Client: The target is a DUF4197 domain-containing protein from Gammaproteobacteria.

Target sequence: MRRRLISFIASGALAAAATTAGAQSLGDRFKQFVGGLDGGDASAQQLPESEVVSGLRSALADGASAAVTQLGQTDGFWGNAARRIPLPGWMGQASSALRGAGFGDQLDSFQLSMNRAAEQATAEAGPIVRETINNMSVRDAYDILQGSDTAATEYLRKQAGDDLAAKFEPIITNTTAQSQAVSRYEALTSRAKPMLAFVPGMNLDVNDYVTQQALDGLFAVIGQQEQKIRANPAAAGSAIAKKVFSTVSR

Starting minibinder: SIRELEDAVILIIIAIFVLKHMVKHLEEKVKRGENVEENKRAIKILKSIIKILEKILKEKVKEYRKAQ

Structure prediction before any mutation:
Amino acid sequence: MRRRLISFIASGALAAAATTAGAQSLGDRFKQFVGGLDGGDASAQQLPESEVVSGLRSALADGASAAVTQLGQTDGFWGNAARRIPLPGWMGQASSALRGAGFGDQLDSFQLSMNRAAEQATAEAGPIVRETINNMSVRDAYDILQGSDTAATEYLRKQAGDDLAAKFEPIITNTTAQSQAVSRYEALTSRAKPMLAFVPGMNLDVNDYVTQQALDGLFAVIGQQEQKIRANPAAAGSAIAKKVFSTVSR
Amino acid sequence: SIRELEDAVILIIIAIFVLKHMVKHLEEKVKRGENVEENKRAIKILKSIIKILEKILKEKVKEYRKAQ
């Protein structure tokens, strides 16, 4: 009985010592990082608030511009397997039946039209994203800088996502209306859409689907640009962004 | 007309997959214990309608291919 109690206490002390050693190593790196922000260590410089905000805004503007350029050109979605917008899940399941019935070319034209619409809409995203960056508060800038390697992208999605969707929907609708395949689908299903509202999780509105897929693609590429700059600040497009991310980079 | 046959084939396919989606939704409710006997009866009816539509689809596709 007493030997089991002594072994339990000794095992607990050993586990605490191992945890403390690991925590000290990580904690020392964290303190050095925080000390640089506080201006308490000569080897870690504290940046003025204006430089922190300016550097973060510059990095986001660079990432957003790269994403808009990549995705907003012809084949920006269609020509990129990672970004290509698939048929909606329910329509993808129907695609075998449609191809078997001889509608394969119409289905391919439908999918191409979705991707062209996303490209056209994404080309117009710049002003909304720039305005959102310009409206970022000092507190949010500091929180983003200290956050995950996609924290700035998550901020943009949260702040701009609805405005971008509202911008994208009319562009996507007008672009897909030029497609004979999409126009025929819309004409055939338009009278049934109110009744289909009773089918949970079913959305026959291709334009809503494409809007969400375009936003997902845009923020995926912005997030990739953010991760690149955070991993290697020398790749940042401006001197201010390089300086800001160099003070927090590993 | 050929266009009317195309419209019929496309609409039947859409209806089949809309009903299949509803069956999956009701099957999840049964799995959670929600209105089990009512939902099982609804699933049986929907599956019977799907089978009828699949038969009509085969006939319409055959008719469409002959008209081309």
């Amino acid at each position: 009985m007493r030997r089991r109690l002594i072994s339990f206490i000794a095992s607990g002390a050993l586990a605490a010592a191992a945890t403390t050693a690991g925590a000290q190593s990580l904690g020392d790196r964290f303190k050095q990082f925080v000390g640089g922000l506080d201006g308490g260590d000569a080897s870690a410089q504290q940046l003025p608030e204006s430089e922190v905000v300016s550097g973060l805004r510059s990095a986001l503007a660079d990432g957003a511009s790269a994403a808009v350029t990549q995705l907003g050109q012809t084949d920006g979605f269609w020509g990129n397997a990672a970004r290509r917008i698939p048929l909606p899940g329910w329509m993808g399941q129907a695609s075998s039946a449609l191809r078997g019935a001889g509608f394969g070319d119409q289905l391919d034209s439908f999918q191409l039209s979705m991707n062209r619409a996303a490209e056209q809409a994404t080309a117009e995203a710049g002003p909304i994203v720039r305005e959102t960056i310009n409206n970022m508060s000092v507190r949010d800038a500091y929180d983003i800088l200290q956050g995950s390697d996609t924290a700035a992208t998550e901020y943009l999605r949260k702040q701009a996502g609805d405005d971008l969707a509202a911008k994208f929907e009319p562009i996507i609708t007008n672009t897909t209306a030029q497609s004979q395949a999409v126009s025929r689908y819309e004409a055939l299903t338009s009278r049934a859409k109110p009744m289909l509202a009773f089918v949970p999780g079913m959305n026959l509105d291709v334009n809503d689907y494409v809007t969400q897929q375009a936003l997902d693609g845009l923020f995926a590429v912005i997030g990739q640009q953010e991760q690149k700059i955070r991993a290697n600040p020398a790749a940042a497009g401006s001197a201010i962004a390089k300086k800001v991310f160099s003070t927090v980079s590993r | 007309s050929i266009r009317e046959l195309e419209d019929a084939v496309i609409l039947i396919i859409i209806a089949i997959f809309v009903l299949k989606h509803m069956v999956k939704h009701l099957e999840e409710k049964v799995k959670r214990g929600e209105n089990v006997e009512e939902n099982k009866r609804a699933i049986k009816i929907l599956k019977s309608i799907i089978k009828i539509l699949e038969k009509i689809l085969k006939e319409k596709v055959k008719e469409y291919r002959k008209a081309q």

Consultant: All structures and outcomes here are computed predictions, untested by experiment.

Client: With arginine in place of the binder's Ile13 and lysine in place of Tyr64, how well does it bind?

Consultant: Probably less well, and no reliable pose emerges. Ile13 rests on the target's Ala97 and Leu98, and Tyr64 on its Phe103. Both mutations bring charge to nonpolar surfaces, so either could be responsible.

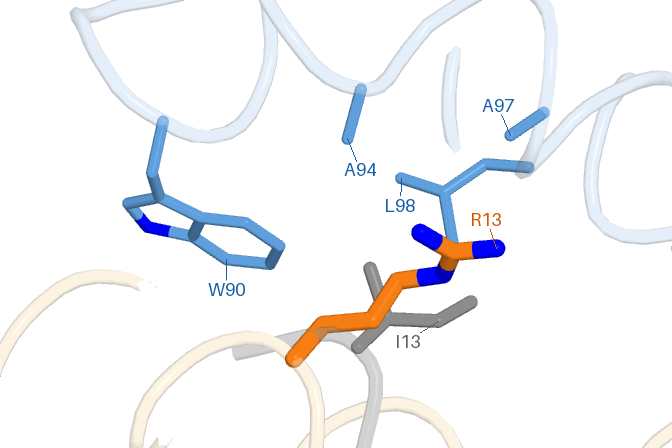
Arginine in place of Ile13 near the target's Ala97 and Leu98, with the old side chain gray, the new orange and target residues blue. In every panel, a dashed line is a polar contact in that particular model; the text counts only contacts that most of the models share.

Client: Does leucine in place of Ile10 tend to improve or spoil binding?

Consultant: Neither, by prediction, so Ile10 stays. Both side chains, in the binder's first helix, touch the target's Phe103 and Leu188, which seem to accept either hydrophobic shape.

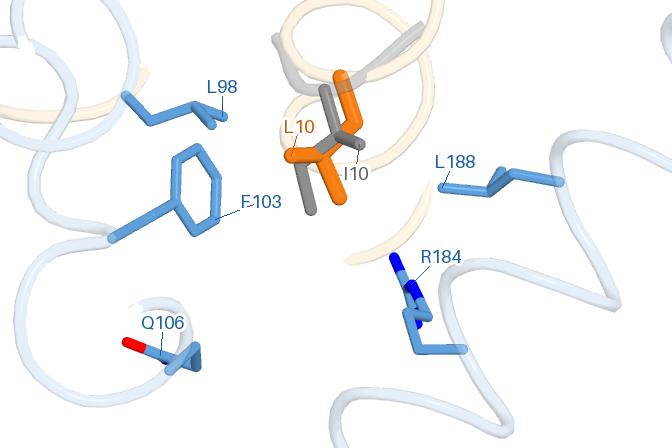
Leucine in place of Ile10, with the target's Phe103 and Leu188.

Client: How would you classify lysine in place of Tyr64 alone?

Consultant: As affinity-enhancing in the model, and this candidate becomes the parent. From the second helix, lysine keeps tyrosine's contact with the target's Phe103 and adds a hydrogen bond to the backbone of Ala101. Its long chain can lie against a ring while its amine reaches a carbonyl. That points to Arg13 as the earlier problem.

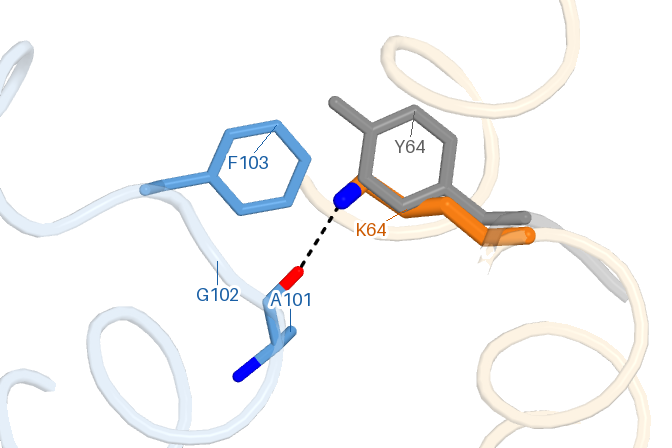
Lysine in place of Tyr64, with the target's Ala101 and Phe103.

Client: How does leucine in place of Asp7, with arginine in place of Val18, change affinity?

Consultant: It probably lowers it sharply, leaving no dependable pose. In the parent, Asp7 forms a salt bridge with the target's Arg184 and touches Leu188, while Val18 meets its Leu196 and Met202. Losing the bridge or putting charge among hydrophobic groups could each hurt.

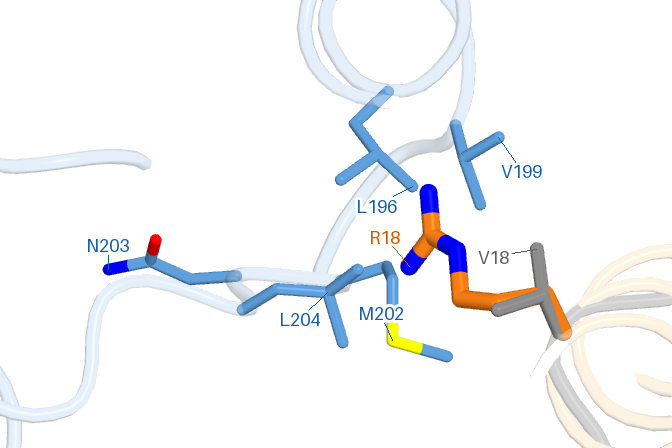
Arginine in place of Val18, overlaid on the parent's pose, with the target's Leu196 and Met202.

Client: And how well does it bind with arginine in place of Glu6?

Consultant: Probably far less well, with no convincing pose. Glu6 lies against the target's Phe103 and pairs with Arg184. Reversing its charge presumably turns that attraction into repulsion.

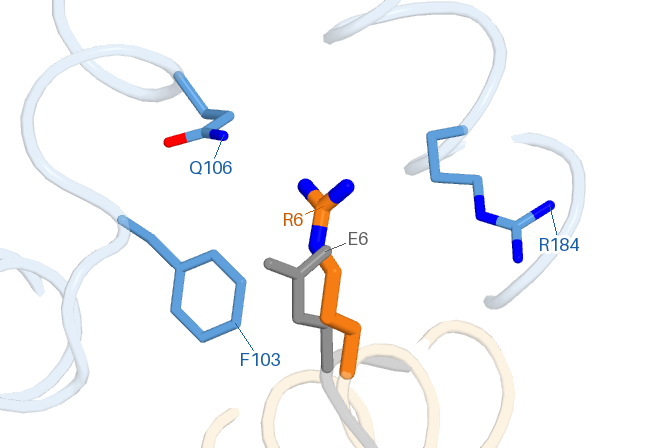
Arginine in place of Glu6, with the target's Phe103 and Arg184.

Client: Do leucine in place of Ile13 and asparagine in place of Ile14 help or harm binding?

Consultant: They are predicted to harm it greatly, and the binder cannot be placed reliably. Ile13 covers the target's Ala97 and Leu98, and Ile14 meets its Trp90. Polar asparagine is the more drastic change, but this pair doesn't isolate it.

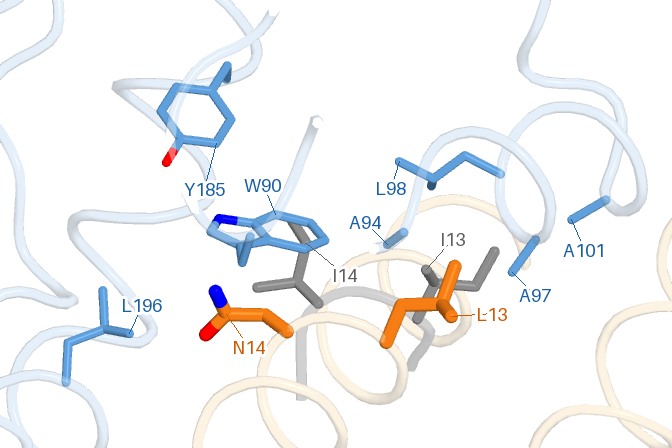
Leucine in place of Ile13 and asparagine in place of Ile14, with the target's Trp90, Ala97 and Leu98.

Client: Where would you class asparagine in place of Phe17?

Consultant: As likely affinity-reducing. The ring touches the target's Gln93 and Ala94, whereas asparagine reaches only Ala94. A small polar group probably covers this surface poorly.

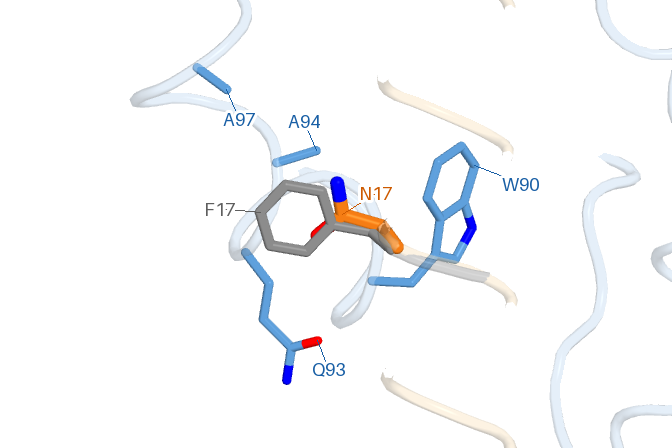
Asparagine in place of Phe17, with the target's Gln93 and Ala94.

Client: What happens to affinity with phenylalanine in place of Glu6 and glutamate in place of Leu11?

Consultant: It probably falls steeply, and no trustworthy pose remains. Phenylalanine cannot replace Glu6's salt bridge to the target's Arg184, and glutamate puts charge where Leu11 touches its Leu188. Both may contribute.

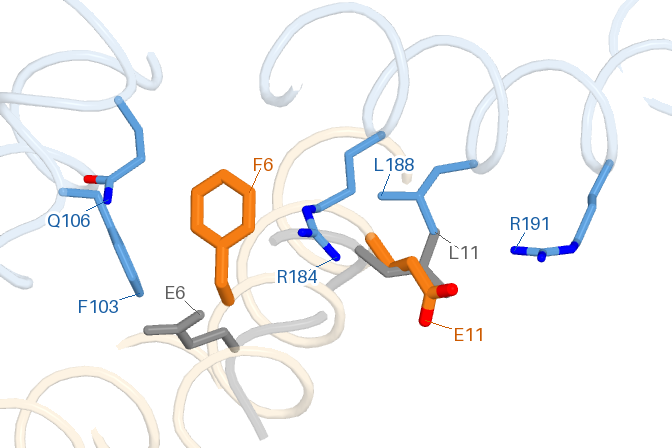
Phenylalanine in place of Glu6 and glutamate in place of Leu11, with the target's Arg184 and Leu188.

Client: How well does a candidate with serine in place of Lys64 bind?

Consultant: Probably less well than the parent. Lysine's contact with the target's Phe103 and its hydrogen bond to Ala101 both disappear. Serine seems too short to reach either.

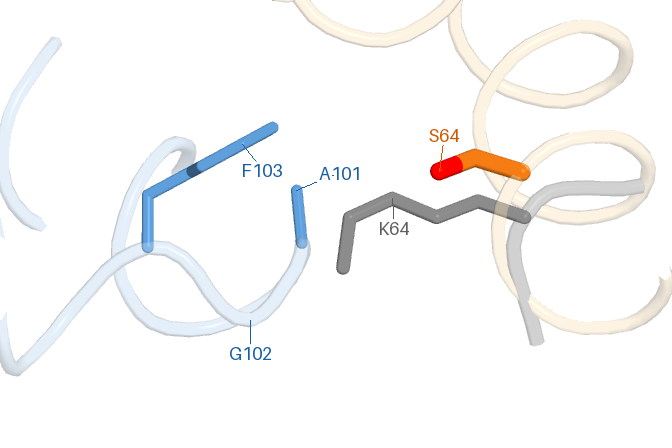
Serine in place of Lys64, with the target's Ala101 and Phe103.

Client: Does threonine in place of Ala8 improve binding or spoil it?

Consultant: The prediction is a large improvement, making this the parent. Neither residue touches the target consistently, so direct contacts don't explain it. Elsewhere, the binder's Leu11 gains the target's Ala192, Ile14 gains Leu196, and Phe17 trades Ala94 for Trp90. The first helix may sit slightly differently.

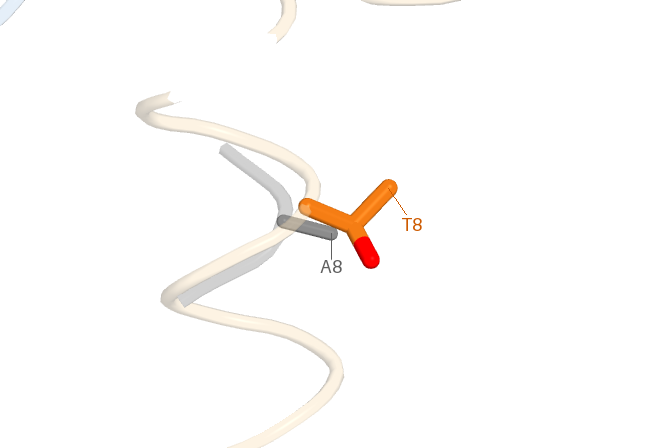
Threonine in place of Ala8, with no target residue close enough to draw.

Client: Is isoleucine in place of Leu11 enhancing, reducing or neutral?

Consultant: Neutral in the model, so Leu11 stays. Leucine sits against the target's Arg191 and Ala192, while isoleucine only grazes those two, Leu188 and Met195. A close fit here may matter little, provided the side chain stays hydrophobic.

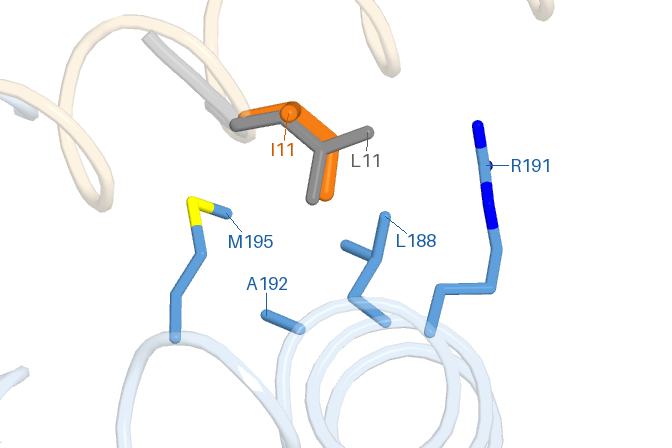
Isoleucine in place of Leu11, with the target's Leu188, Arg191, Ala192 and Met195.

Client: How do alanine in place of Glu6 and lysine in place of Leu11 affect affinity?

Consultant: They probably lower it greatly. Alanine still touches the target's Phe103 but loses the bridge to Arg184. Lysine meets its Leu188 and brings positive charge near Arg191. The binder shifts, and its Asp7 loses a salt bridge to Arg191. Either mutation could drive this.

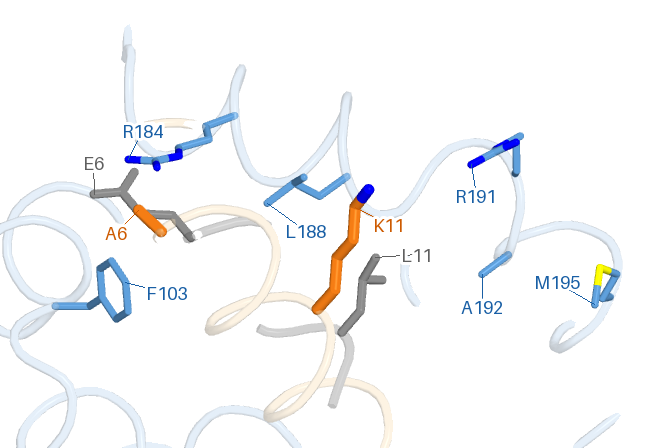
Alanine in place of Glu6 and lysine in place of Leu11, with the target's Phe103, Arg184, Leu188 and Arg191.

Client: With leucine in place of Glu6 and alanine in place of Lys64, how is binding?

Consultant: Probably much weaker, with no credible pose. Leucine cannot pair with the target's Arg184, and alanine has no amine for the backbone of Ala101. The pair removes two polar links flanking the target's Phe103, and their separate costs are unclear.

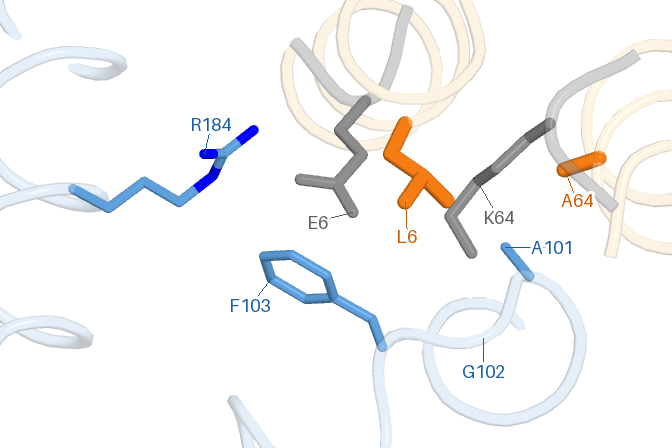
Leucine in place of Glu6 and alanine in place of Lys64, with the target's Ala101, Phe103 and Arg184.

Client: Does proline in place of Val18 tend to help or hurt?

Consultant: It is expected to hurt badly. Valine nestles against the target's Met195, Leu196 and Val199; proline instead meets Trp90 and Met202 in a shifted pose, and the binder's Ile14 loses Ala192 and Leu196. Lacking a backbone amide hydrogen, proline may distort the first helix.

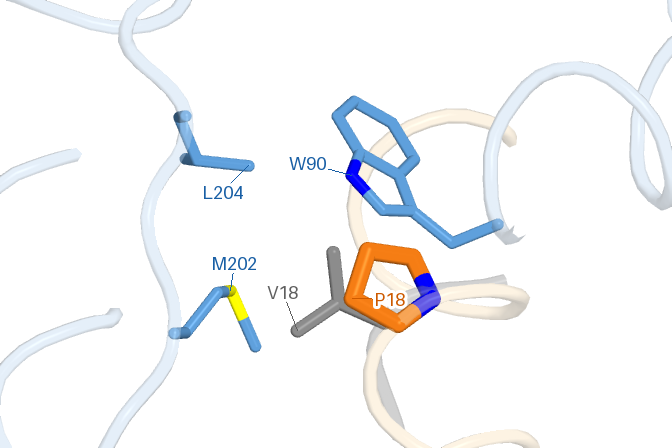
Proline in place of Val18, with the parent overlaid on the new pose, beside the target's Trp90 and Met202.

Client: How would you class glutamate in place of Phe17?

Consultant: As strongly affinity-reducing, by prediction. In this parent the ring touches the target's Trp90, Gln93, Leu196, Val199 and Met202. Glutamate meets only Gln93 and Ala94, and the binder moves. As with asparagine, a polar group seems ill suited to this largely hydrophobic patch.

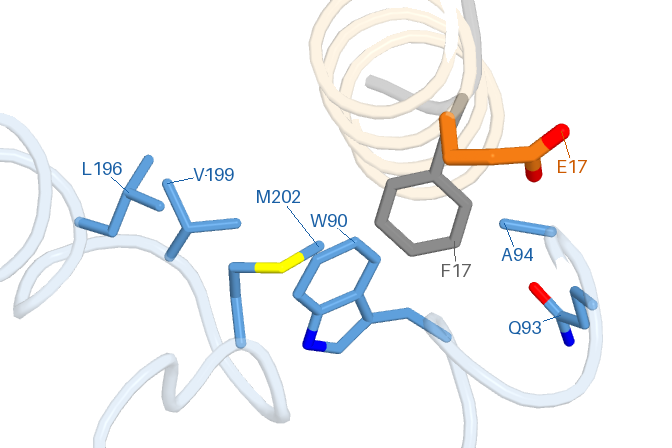
Glutamate in place of Phe17, with the target's Trp90, Gln93, Leu196, Val199 and Met202.

Client: What does alanine in place of Val9 do to affinity?

Consultant: It probably lowers it. Both touch the target's Phe103, but alanine presumably covers less of the ring. The binder's Arg65 also loses its hydrogen bond to the backbone of the target's Gly100.

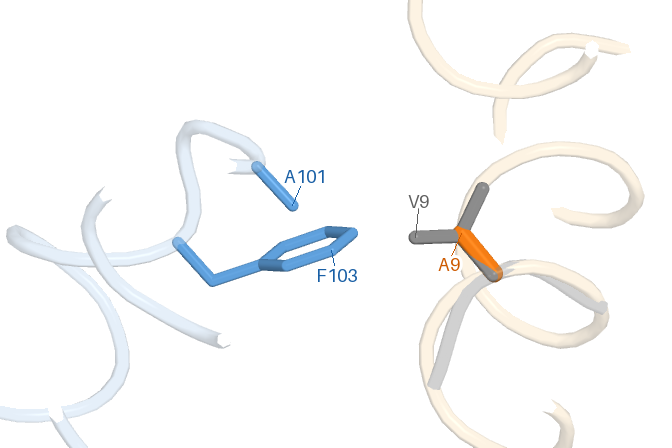
Alanine in place of Val9, with the target's Ala101 and Phe103.

Client: After glutamate in place of Arg3 and leucine in place of Phe17, how well does it bind?

Consultant: Probably better, and both mutations are carried forward. Arg3 crowds the target's like-charged Arg184; glutamate only brushes it but should remove that repulsion. Leucine keeps the target's Trp90, Gln93 and Met202 while giving up Leu196 and Val199, and the binder's His21 gains a hydrogen bond to Gln93. Neither mutation can be credited alone.

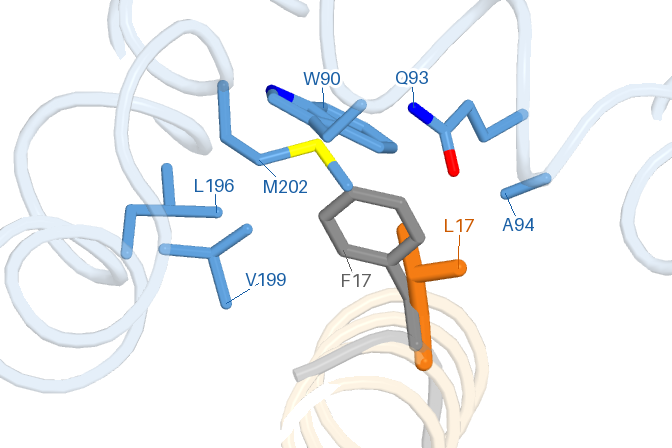
Leucine in place of Phe17, with the target's Trp90, Gln93 and Met202.

Client: Do glutamine in place of Glu6 and aspartate in place of His21 improve or spoil binding?

Consultant: They are predicted to spoil it severely. Glutamine keeps contact with the target's Phe103 but, being uncharged, loses the bridge to Arg184. Aspartate retains the target's Val199 but loses histidine's contact with Met202 and hydrogen bond to Gln93. Both losses may count.

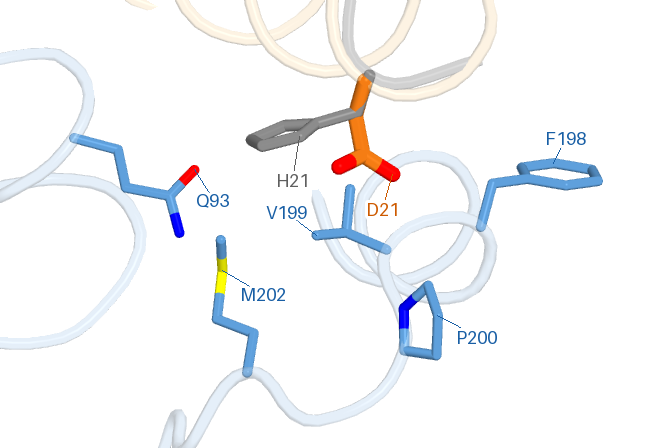
Aspartate in place of His21, with the target's Gln93, Val199 and Met202.

Client: Which design comes out best overall?

Consultant: The one with Glu3, Thr8, Leu17 and Lys64, predicted to bind far better than the start, with a confidently modelled interface.

Final sequence: SIEELEDTVILIIIAILVLKHMVKHLEEKVKRGENVEENKRAIKILKSIIKILEKILKEKVKEKRKAQ

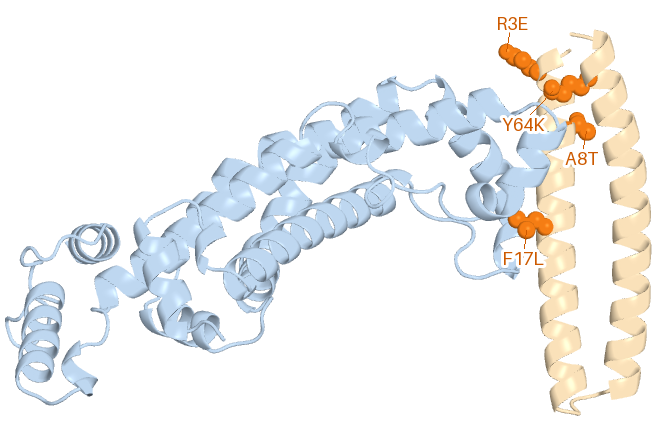
The final complex, target pale blue and binder pale orange, with side chains that differ from the start as orange spheres.

Client: What does this target want from a binder?

Consultant: The predictions favor a hydrophobic face on the first helix: binder positions 9, 10, 11, 13, 14, 17 and 18, covering the target's Trp90, Leu98, Phe103, Leu188, Ala192 and Leu196. Leucine and isoleucine seem interchangeable at 10 and 11, while valine beats alanine at 9.

They also favor acidic residues at 6 and 7, facing the target's Arg184 and Arg191, and lysine at 64, reaching its Ala101 backbone. Threonine at 8 helps, apparently indirectly. Glu3, Asp7, Leu17 and His21 fit the model, though their individual worth is unresolved.

The predictions argue against giving up Glu6, shortening Lys64, placing proline at 18, or putting polar or charged side chains on the hydrophobic face, most clearly at 17.